Mutating a minibinder against the VOC domain-containing protein of Clostridium estertheticum

Target sequence: MSVLESEFIKISTTDLQKTMKFYLNLGFETILKTFDRNANEQVAYLQFKNIIIKSNENLNANEKLGVIDISINTSDIEKTFKNCKNRGYDLSDDEIQDLSFGGTRVKFFSVRGLSEEKIEFYQKL

Starting binder sequence: MITPEEALEKYADDPDIVVFMDYDEDGNLTYIFFYRVDEDGDYSVEAIYEYEKIDGEYILIRQ

Modelled complex:
């Protein structure tokens, strides 16, 4: 029997508490916080909608490996943008981007996470 | 004591379940997360099984 296995988004951080608060402010909740005895690391599993993040605390974390892209659907891009701006997060642009193609219209913007991950919020119109 | 294989089999035919499996650095299974997917595509926790490999066997630590 085959089992379809999904993949965690894995984020190493030098400060797990700050990372957890950052994602909480974006709408995530902590599913589980535990200690990985083999790696000797604190670990948190964070979830929002269909997005599951595994974040481990490592003082030597490589914050510059910014290959991680997270896309989050929002029903109110303007409110999401204002929240990020008011919290002083690292926004990719000063304004919400607007793209139309083939009858599809999408508004989006991105913030950079504490470990250099790219988090893109989008709203299909 | 449910084995990893038995846990996976329990949900194998449920089309609304998605599975996340986590491993330690040695490749040993540590967690199986079962999430139920609702009509909006949002996940909710159905079950979490924690395992530790002891003497070549996976032992359920927590369910």
């Amino acid at each position: 029997m085959s089992v379809l296995e999904s993949e965690f988004i894995k984020i190493s951080t030098t400060d797990l508490q700050k990372t957890m608060k950052f994602y909480l402010n974006l709408g995530f909740e902590t599913i589980l916080k535990t200690f990985d005895r083999n790696a000797n690391e604190q670990v948190a599993y964070l979830q929002f909608k269909n997005i599951i993040i595994k974040s481990n605390e490592n003082l030597n974390a490589n914050e510059k490996l910014g290959v991680i892209d997270i896309s989050i659907n929002t029903s109110d891009i303007e409110k999401t943008f204002k929240n990020c701006k008011n919290r002083g997060y690292d926004l990719s642009d000063d304004e919400i981007q607007d793209l139309s193609f083939g009858g599809t219209r999408v508004k989006f913007f991105s913030v950079r996470g504490l470990s250099e991950e790219k988090i893109e919020f989008y709203q299909k119109l | 004591m449910i084995t990893p294989e038995e846990a996976l089999e329990k949900y194998a035919d449920d089309p609304d379940i998605v599975v996340f499996m986590d491993y330690d650095e040695d490749g040993n299974l540590t967690y199986i997360f079962f999430y139920r997917v609702d009509e909006d595509g949002d996940y909710s926790v159905e079950a979490i099984y924690e395992y530790e490999k002891i003497d070549g066997e996976y032992i359920l630590i927590r369910q």

All structures and binding changes here are computed predictions, not laboratory measurements.

1. Problem: Binder Tyr43, on strand 3, makes backbone hydrogen bonds with target Gln47 and Lys49 and lies against Asn50 and Ile52. What does Tyr43Glu do to predicted affinity? Solution: It lowers it sharply, and no reliable complex is modelled. A charged carboxylate probably cannot replace a ring beside hydrophobic Ile52. The starting binder remains the parent sequence, the best so far.

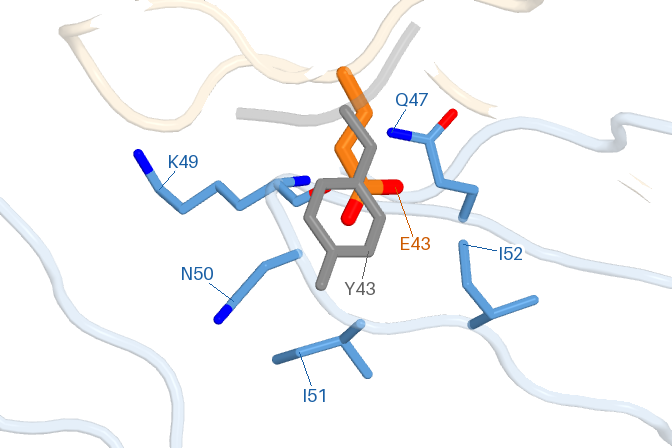
Tyr43Glu overlaid on the parent's pose near target Gln47, Lys49, Asn50 and Ile52, with the old side chain gray, the new one orange and target residues blue. Dashes in these pictures mark polar contacts in a single prediction; the text goes by what most predictions agree on, which may be fewer bonds.

2. Problem: Binder Arg62, on strand 4, only grazes target Leu32. Does the Arg62Met candidate show enhanced predicted affinity over the parent sequence? Solution: No, it is comparable. Methionine also just brushes Leu32, so this position seems peripheral. Arg62 stays.

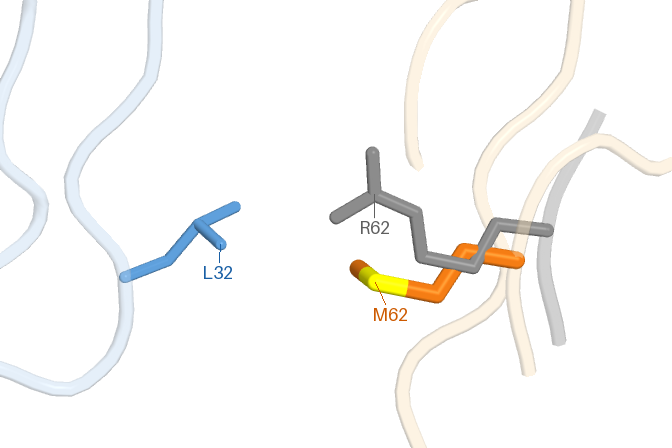
Arg62Met beside target Leu32.

3. Problem: Binder Ala12, in helix 1, hardly reaches target Met1, while Glu52, on strand 3, forms a salt bridge with target Arg37. Does combining Ala12Asp and Glu52Lys gain or lose predicted affinity? Solution: It loses a great deal, leaving no dependable binding pose. Lysine could repel Arg37, or aspartate could disturb the helix, but their effects cannot be separated. Neither is kept.

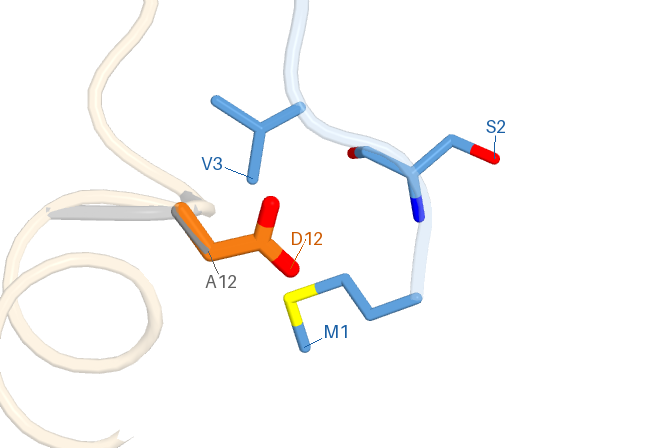
Ala12Asp overlaid on the parent's pose near target Met1, Ser2 and Val3.

4. Problem: Binder Met21, on strand 1, rests against target Glu5. Is the Met21Lys candidate predicted to bind more strongly? Solution: Yes, much more strongly. Lysine keeps the packing and adds a salt bridge to Glu5, the likely source of the gain. New hydrogen bonds also join the backbones of binder Val19 and target Leu4, and binder Tyr35 to target Gln47. This becomes the parent sequence.

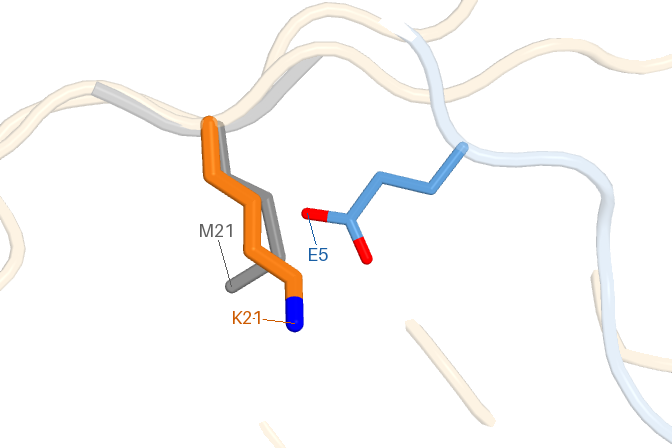
Met21Lys beside target Glu5.

5. Problem: Binder Tyr31, on strand 2, contacts target Leu32 and Thr34 and hydrogen-bonds to the latter. Is Tyr31Gln expected to make a worse binder than the parent sequence? Solution: Yes, far worse, and the model cannot place it with confidence. Glutamine can form hydrogen bonds but probably offers Leu32 too little nonpolar surface. It is dropped.

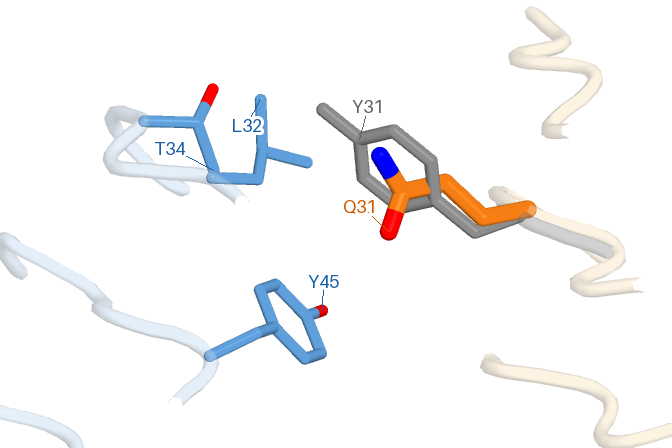
Tyr31Gln overlaid on the parent's pose near target Leu32, Thr34 and Tyr45.

6. Problem: Binder Phe33, on strand 2, sits against target Phe8 and Tyr45. Does Phe33Ile make the modelled association less stable? Solution: Yes, much less stable, with no trustworthy pose. Isoleucine is hydrophobic too, so these aromatic neighbors seem to need a ring's reach and flat face. Phe33 stays.

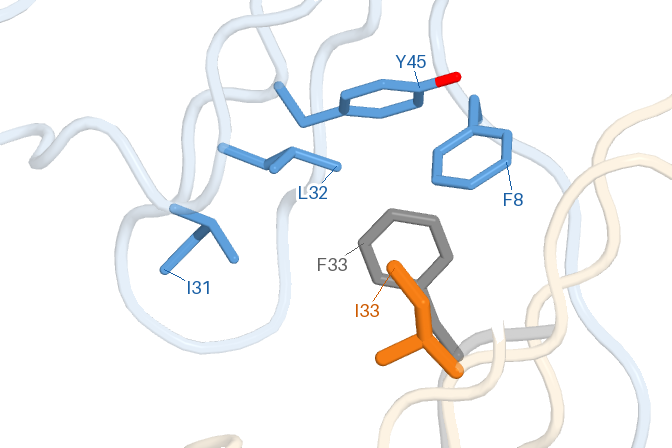
Phe33Ile overlaid on the parent's pose near target Phe8, Ile31, Leu32 and Tyr45.

7. Problem: Binder Tyr31 covers target Leu32 and Thr34, and Phe33 covers target Phe8 and Tyr45. What do Tyr31His and Phe33Gln together do to predicted affinity? Solution: They lower it greatly, and no convincing complex emerges. Both bring polarity to a largely hydrophobic patch, though either alone might be responsible. The pair is discarded.

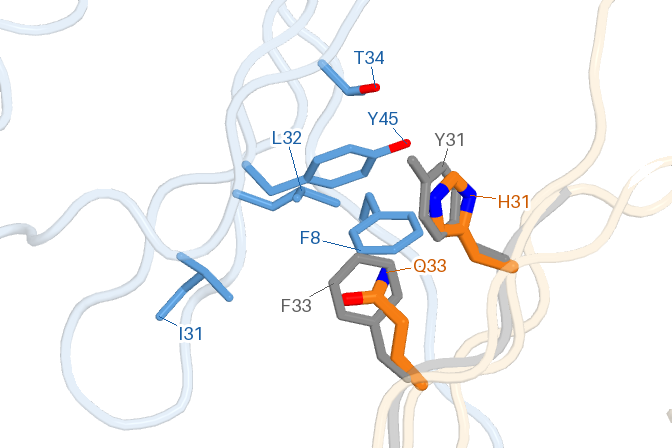
Tyr31His and Phe33Gln overlaid on the parent's pose near target Phe8, Leu32, Thr34 and Tyr45.

8. Problem: Binder Ile17, on strand 1, skims target Val3 and Leu4, while Tyr43 touches target Asn50 and hydrogen-bonds through its backbone to Gln47. Do Ile17Tyr and Tyr43Leu together enhance predicted affinity? Solution: No, it is greatly diminished. The binder docks differently: Tyr17 has no lasting contact, and Leu43 moves to target Ile31, Leu32 and Tyr45. Losing the ring at 43 may unseat the binder, but neither mutation is isolated. Both are dropped.

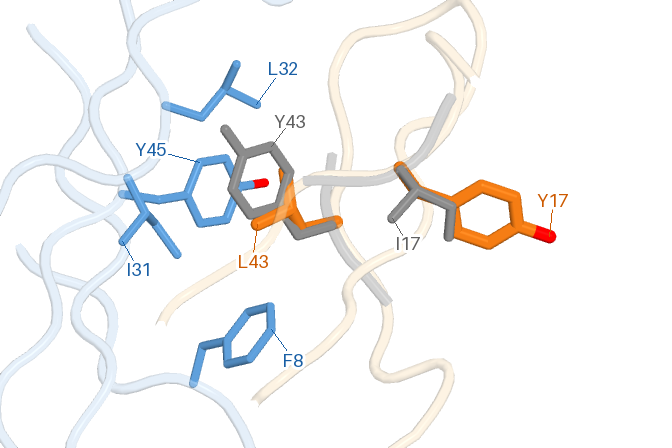
Ile17Tyr and Tyr43Leu, with the parent overlaid on the candidate's pose, near target Phe8, Ile31, Leu32 and Tyr45.

9. Problem: Binder Glu25, in a loop, leans on target Ala39, and Tyr43 meets target Gln47 and Asn50. Does combining Glu25Asn and Tyr43His gain or lose predicted affinity? Solution: It loses heavily. His43 keeps those contacts, but Asn25 only brushes target Asn38 and Ala39, and binder Asp42 leaves target Lys49. These small shifts do not clearly explain so large a loss. The parent sequence stands.

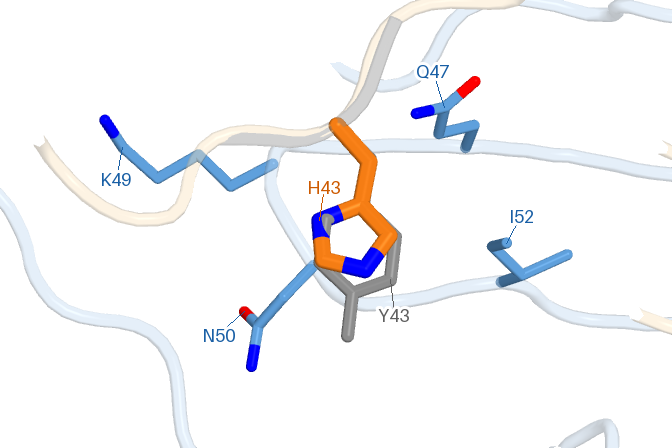
Tyr43His near target Gln47, Lys49, Asn50 and Ile52.

10. Problem: Binder Tyr31 lies on target Leu32 and hydrogen-bonds to Thr34. Is the Tyr31Leu candidate predicted to bind more strongly? Solution: No, it appears comparable. Leucine packs against target Leu32 and Tyr45, while binder Glu50 picks up a hydrogen bond to Thr34. Set beside the glutamine result, this suggests that nonpolar bulk matters more than the hydroxyl. The mutation is not adopted.

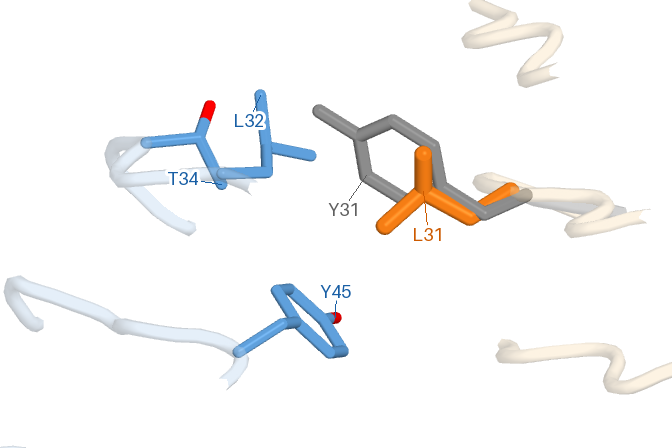
Tyr31Leu near target Leu32, Thr34 and Tyr45.

11. Problem: Tyr31Phe removes the hydroxyl from the binder residue that packs against target Leu32 and hydrogen-bonds to Thr34. Is the candidate expected to be a worse binder? Solution: No, it is predicted to bind better. Phenylalanine touches target Leu32, Thr34 and Tyr45, and binder Glu52 regains its salt bridge with target Arg37. A wholly nonpolar ring seems to suit this patch best. This becomes the parent sequence.

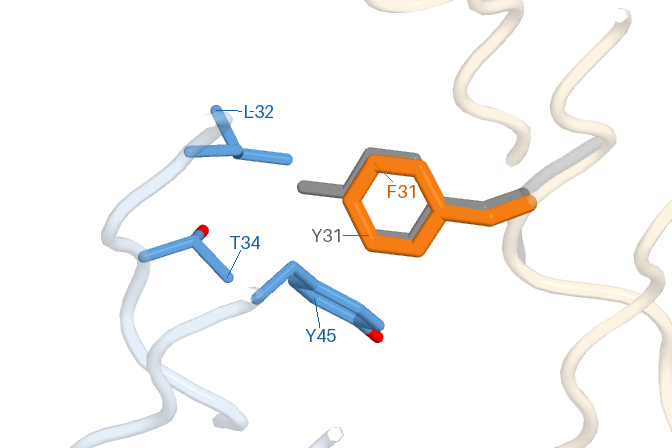
Tyr31Phe near target Leu32, Thr34 and Tyr45.

12. Problem: Binder Asp22, on strand 1, touches target Phe8, hydrogen-bonds to Tyr45 and forms a salt bridge with Lys54. Does Asp22Glu make the modelled association less stable? Solution: Yes, far less stable. Glutamate keeps these interactions, but binder Ile17 loses target Val3 and Tyr35 loses target Gln47. The extra methylene may nudge the binder out of position, though the contacts leave the size of the loss unexplained. Asp22 stays.

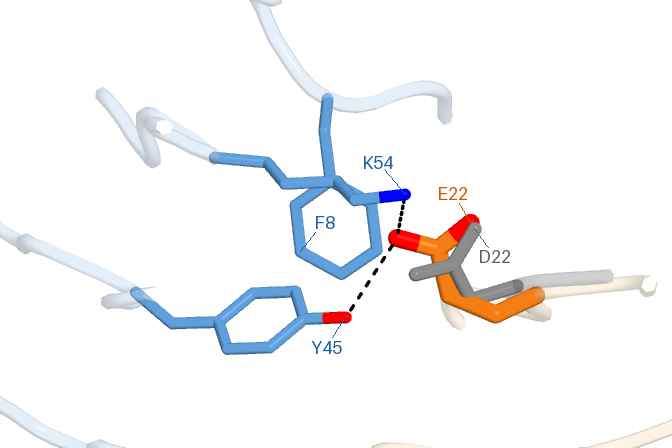
Asp22Glu near target Phe8, Tyr45 and Lys54.

13. Problem: Binder Ala47, on strand 3, has no consistent target contact. What does Ala47Gly do to predicted affinity? Solution: Nothing meaningful. Glycine makes no lasting contact either, so the methyl group appears unimportant to the interface. The parent sequence is unchanged.

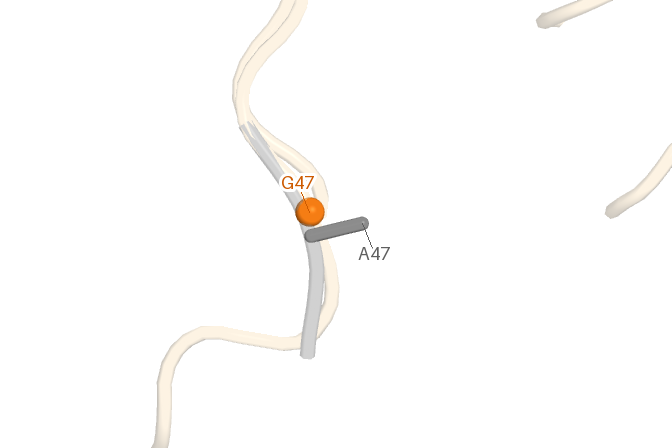
Ala47Gly, with no target residue close enough to draw.

14. Problem: Binder Ala7, in helix 1, makes no regular contact with the target. Does Ala7Leu enhance predicted affinity? Solution: No, it is comparable. Leucine also stays clear of the target, so its added bulk probably has nothing there to grip. It is not kept.

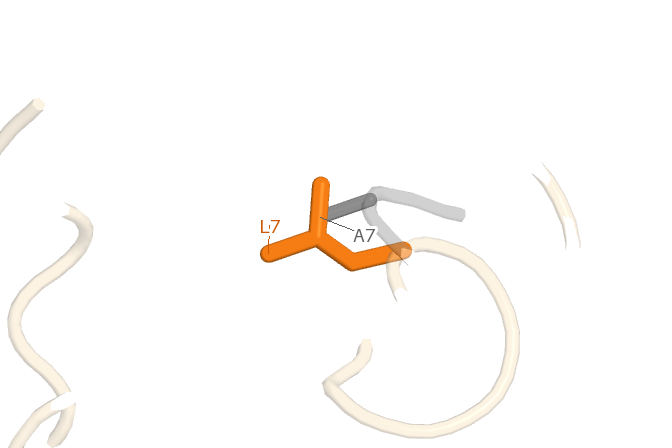
Ala7Leu, with no target residue close enough to draw.

15. Problem: Binder Lys21 packs against target Glu5 and forms a salt bridge with it. Does the Lys21Glu candidate gain or lose predicted affinity? Solution: It loses affinity. Glutamate merely grazes target Glu5, Ser6 and Phe8, and binder Ile17 and Val18 let go of target Val3 and Leu4. Like charges probably repel, consistent with lysine's advantage over neutral methionine. Lys21 stays.

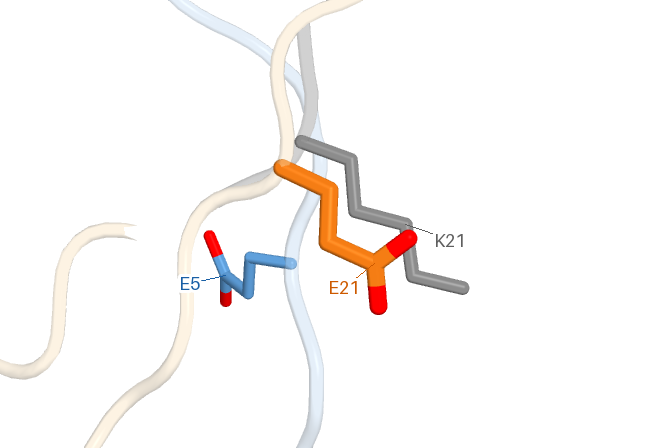
Lys21Glu beside target Glu5.

16. Problem: On binder strand 1, Val18 touches target Leu4, and Phe20 nestles among target Ser6, Glu7, Phe8 and Ile52. Is a candidate with Val18Met and Phe20Trp predicted to bind more strongly? Solution: No, far more weakly. Trp20 keeps the same neighbors, but Met18 only skims Ser6, and binder Val19 loses its backbone hydrogen bond to that residue. Extra bulk at either position may pry the paired strands apart. Neither mutation is kept.

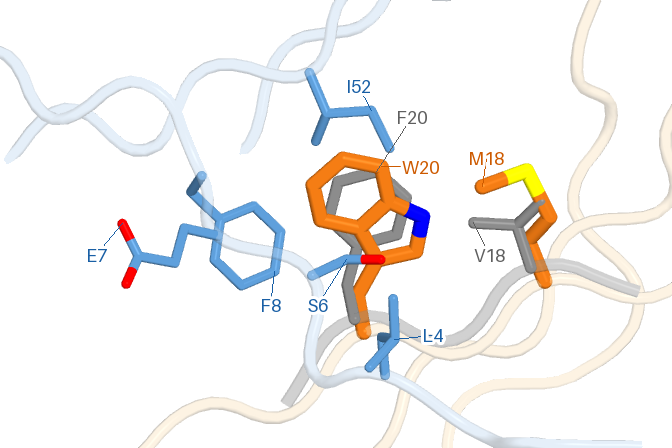
Val18Met and Phe20Trp near target Leu4, Ser6, Glu7, Phe8 and Ile52.

17. Problem: Binder Tyr35, on strand 2, contacts target Gln47 and Ile52 and hydrogen-bonds to the former, while Asp42, on strand 3, rests on target Lys49. Are Tyr35Phe and Asp42Asn together expected to make a worse binder? Solution: No, a better one. Phe35 gives up the hydrogen bond but adds target Ile31 to its packing, and Asn42 stays on Lys49. Binder Tyr43 regains target Ile52 and its backbone bond to Lys49, although Val45 loses target Ile31. Better hydrophobic packing may explain the gain, but neither mutation can be credited alone. Both enter the parent sequence.

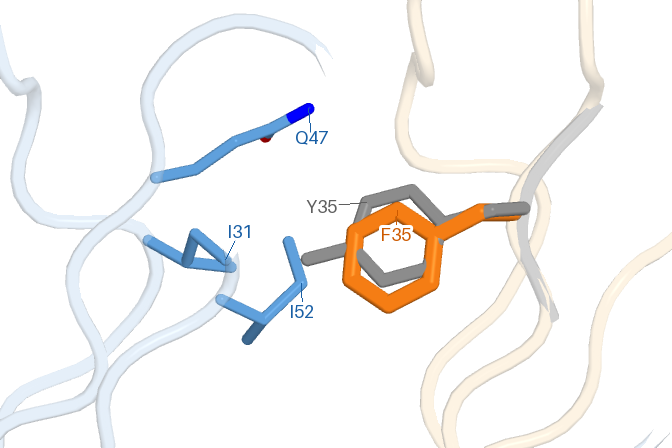
Tyr35Phe near target Ile31, Gln47 and Ile52.

18. Problem: In the updated parent sequence, binder Ala47 still has no consistent target contact. Does Ala47Gly now make the modelled association less stable? Solution: No, stability is about the same. Binder Phe33 and Val45 pick up contact with target Ile31, but glycine itself remains away from the target, which likely explains the indifference. Ala47 stays.

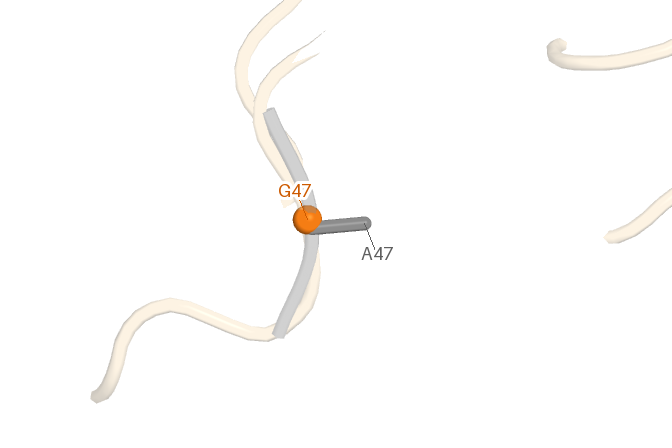
Ala47Gly, with no target residue close enough to draw.

The best design is candidate 17, carrying Met21Lys, Tyr31Phe, Tyr35Phe and Asp42Asn. It has a confidently modelled interface and is predicted to bind far better than the starting binder.

Final binder sequence: MITPEEALEKYADDPDIVVFKDYDEDGNLTFIFFFRVDEDGNYSVEAIYEYEKIDGEYILIRQ

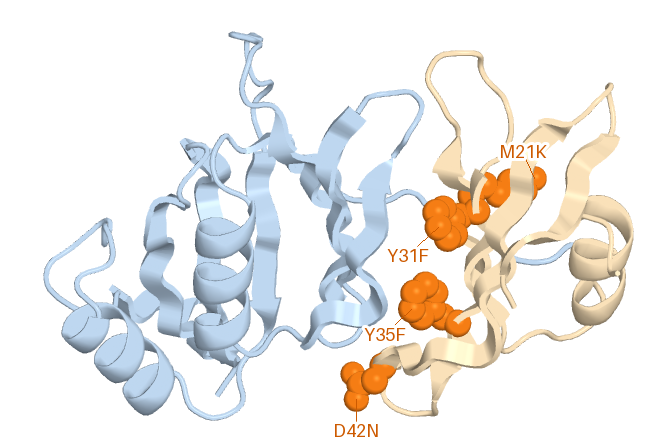
The final complex, with the target pale blue, the binder pale orange and side chains that differ from the start as orange spheres.

The predictions favor a binder whose first strand pairs through Val19 with the backbone of target Leu4 and Ser6. Along that strand, they favor a positive residue at 21 facing target Glu5, and aspartate at 22, sized to meet target Tyr45 and Lys54.

Aromatic rings carry much of the remaining interface. Binder Phe20 and Phe33 cover target Phe8, Tyr45 and Ile52 between them, and Tyr43 lies on target Asn50 and Ile52. Position 31 needs nonpolar bulk against target Leu32, ideally phenylalanine. Phe35 beside target Ile31 and Ile52 is favored as well, though seen only together with Asn42.

The predictions argue against glutamate at binder positions 21, 22 or 43, glutamine at 31, isoleucine at 33, and enlarging 18 and 20 together. The mutations tried at 7, 47 and 62, outside the interface or at its edge, make little predicted difference.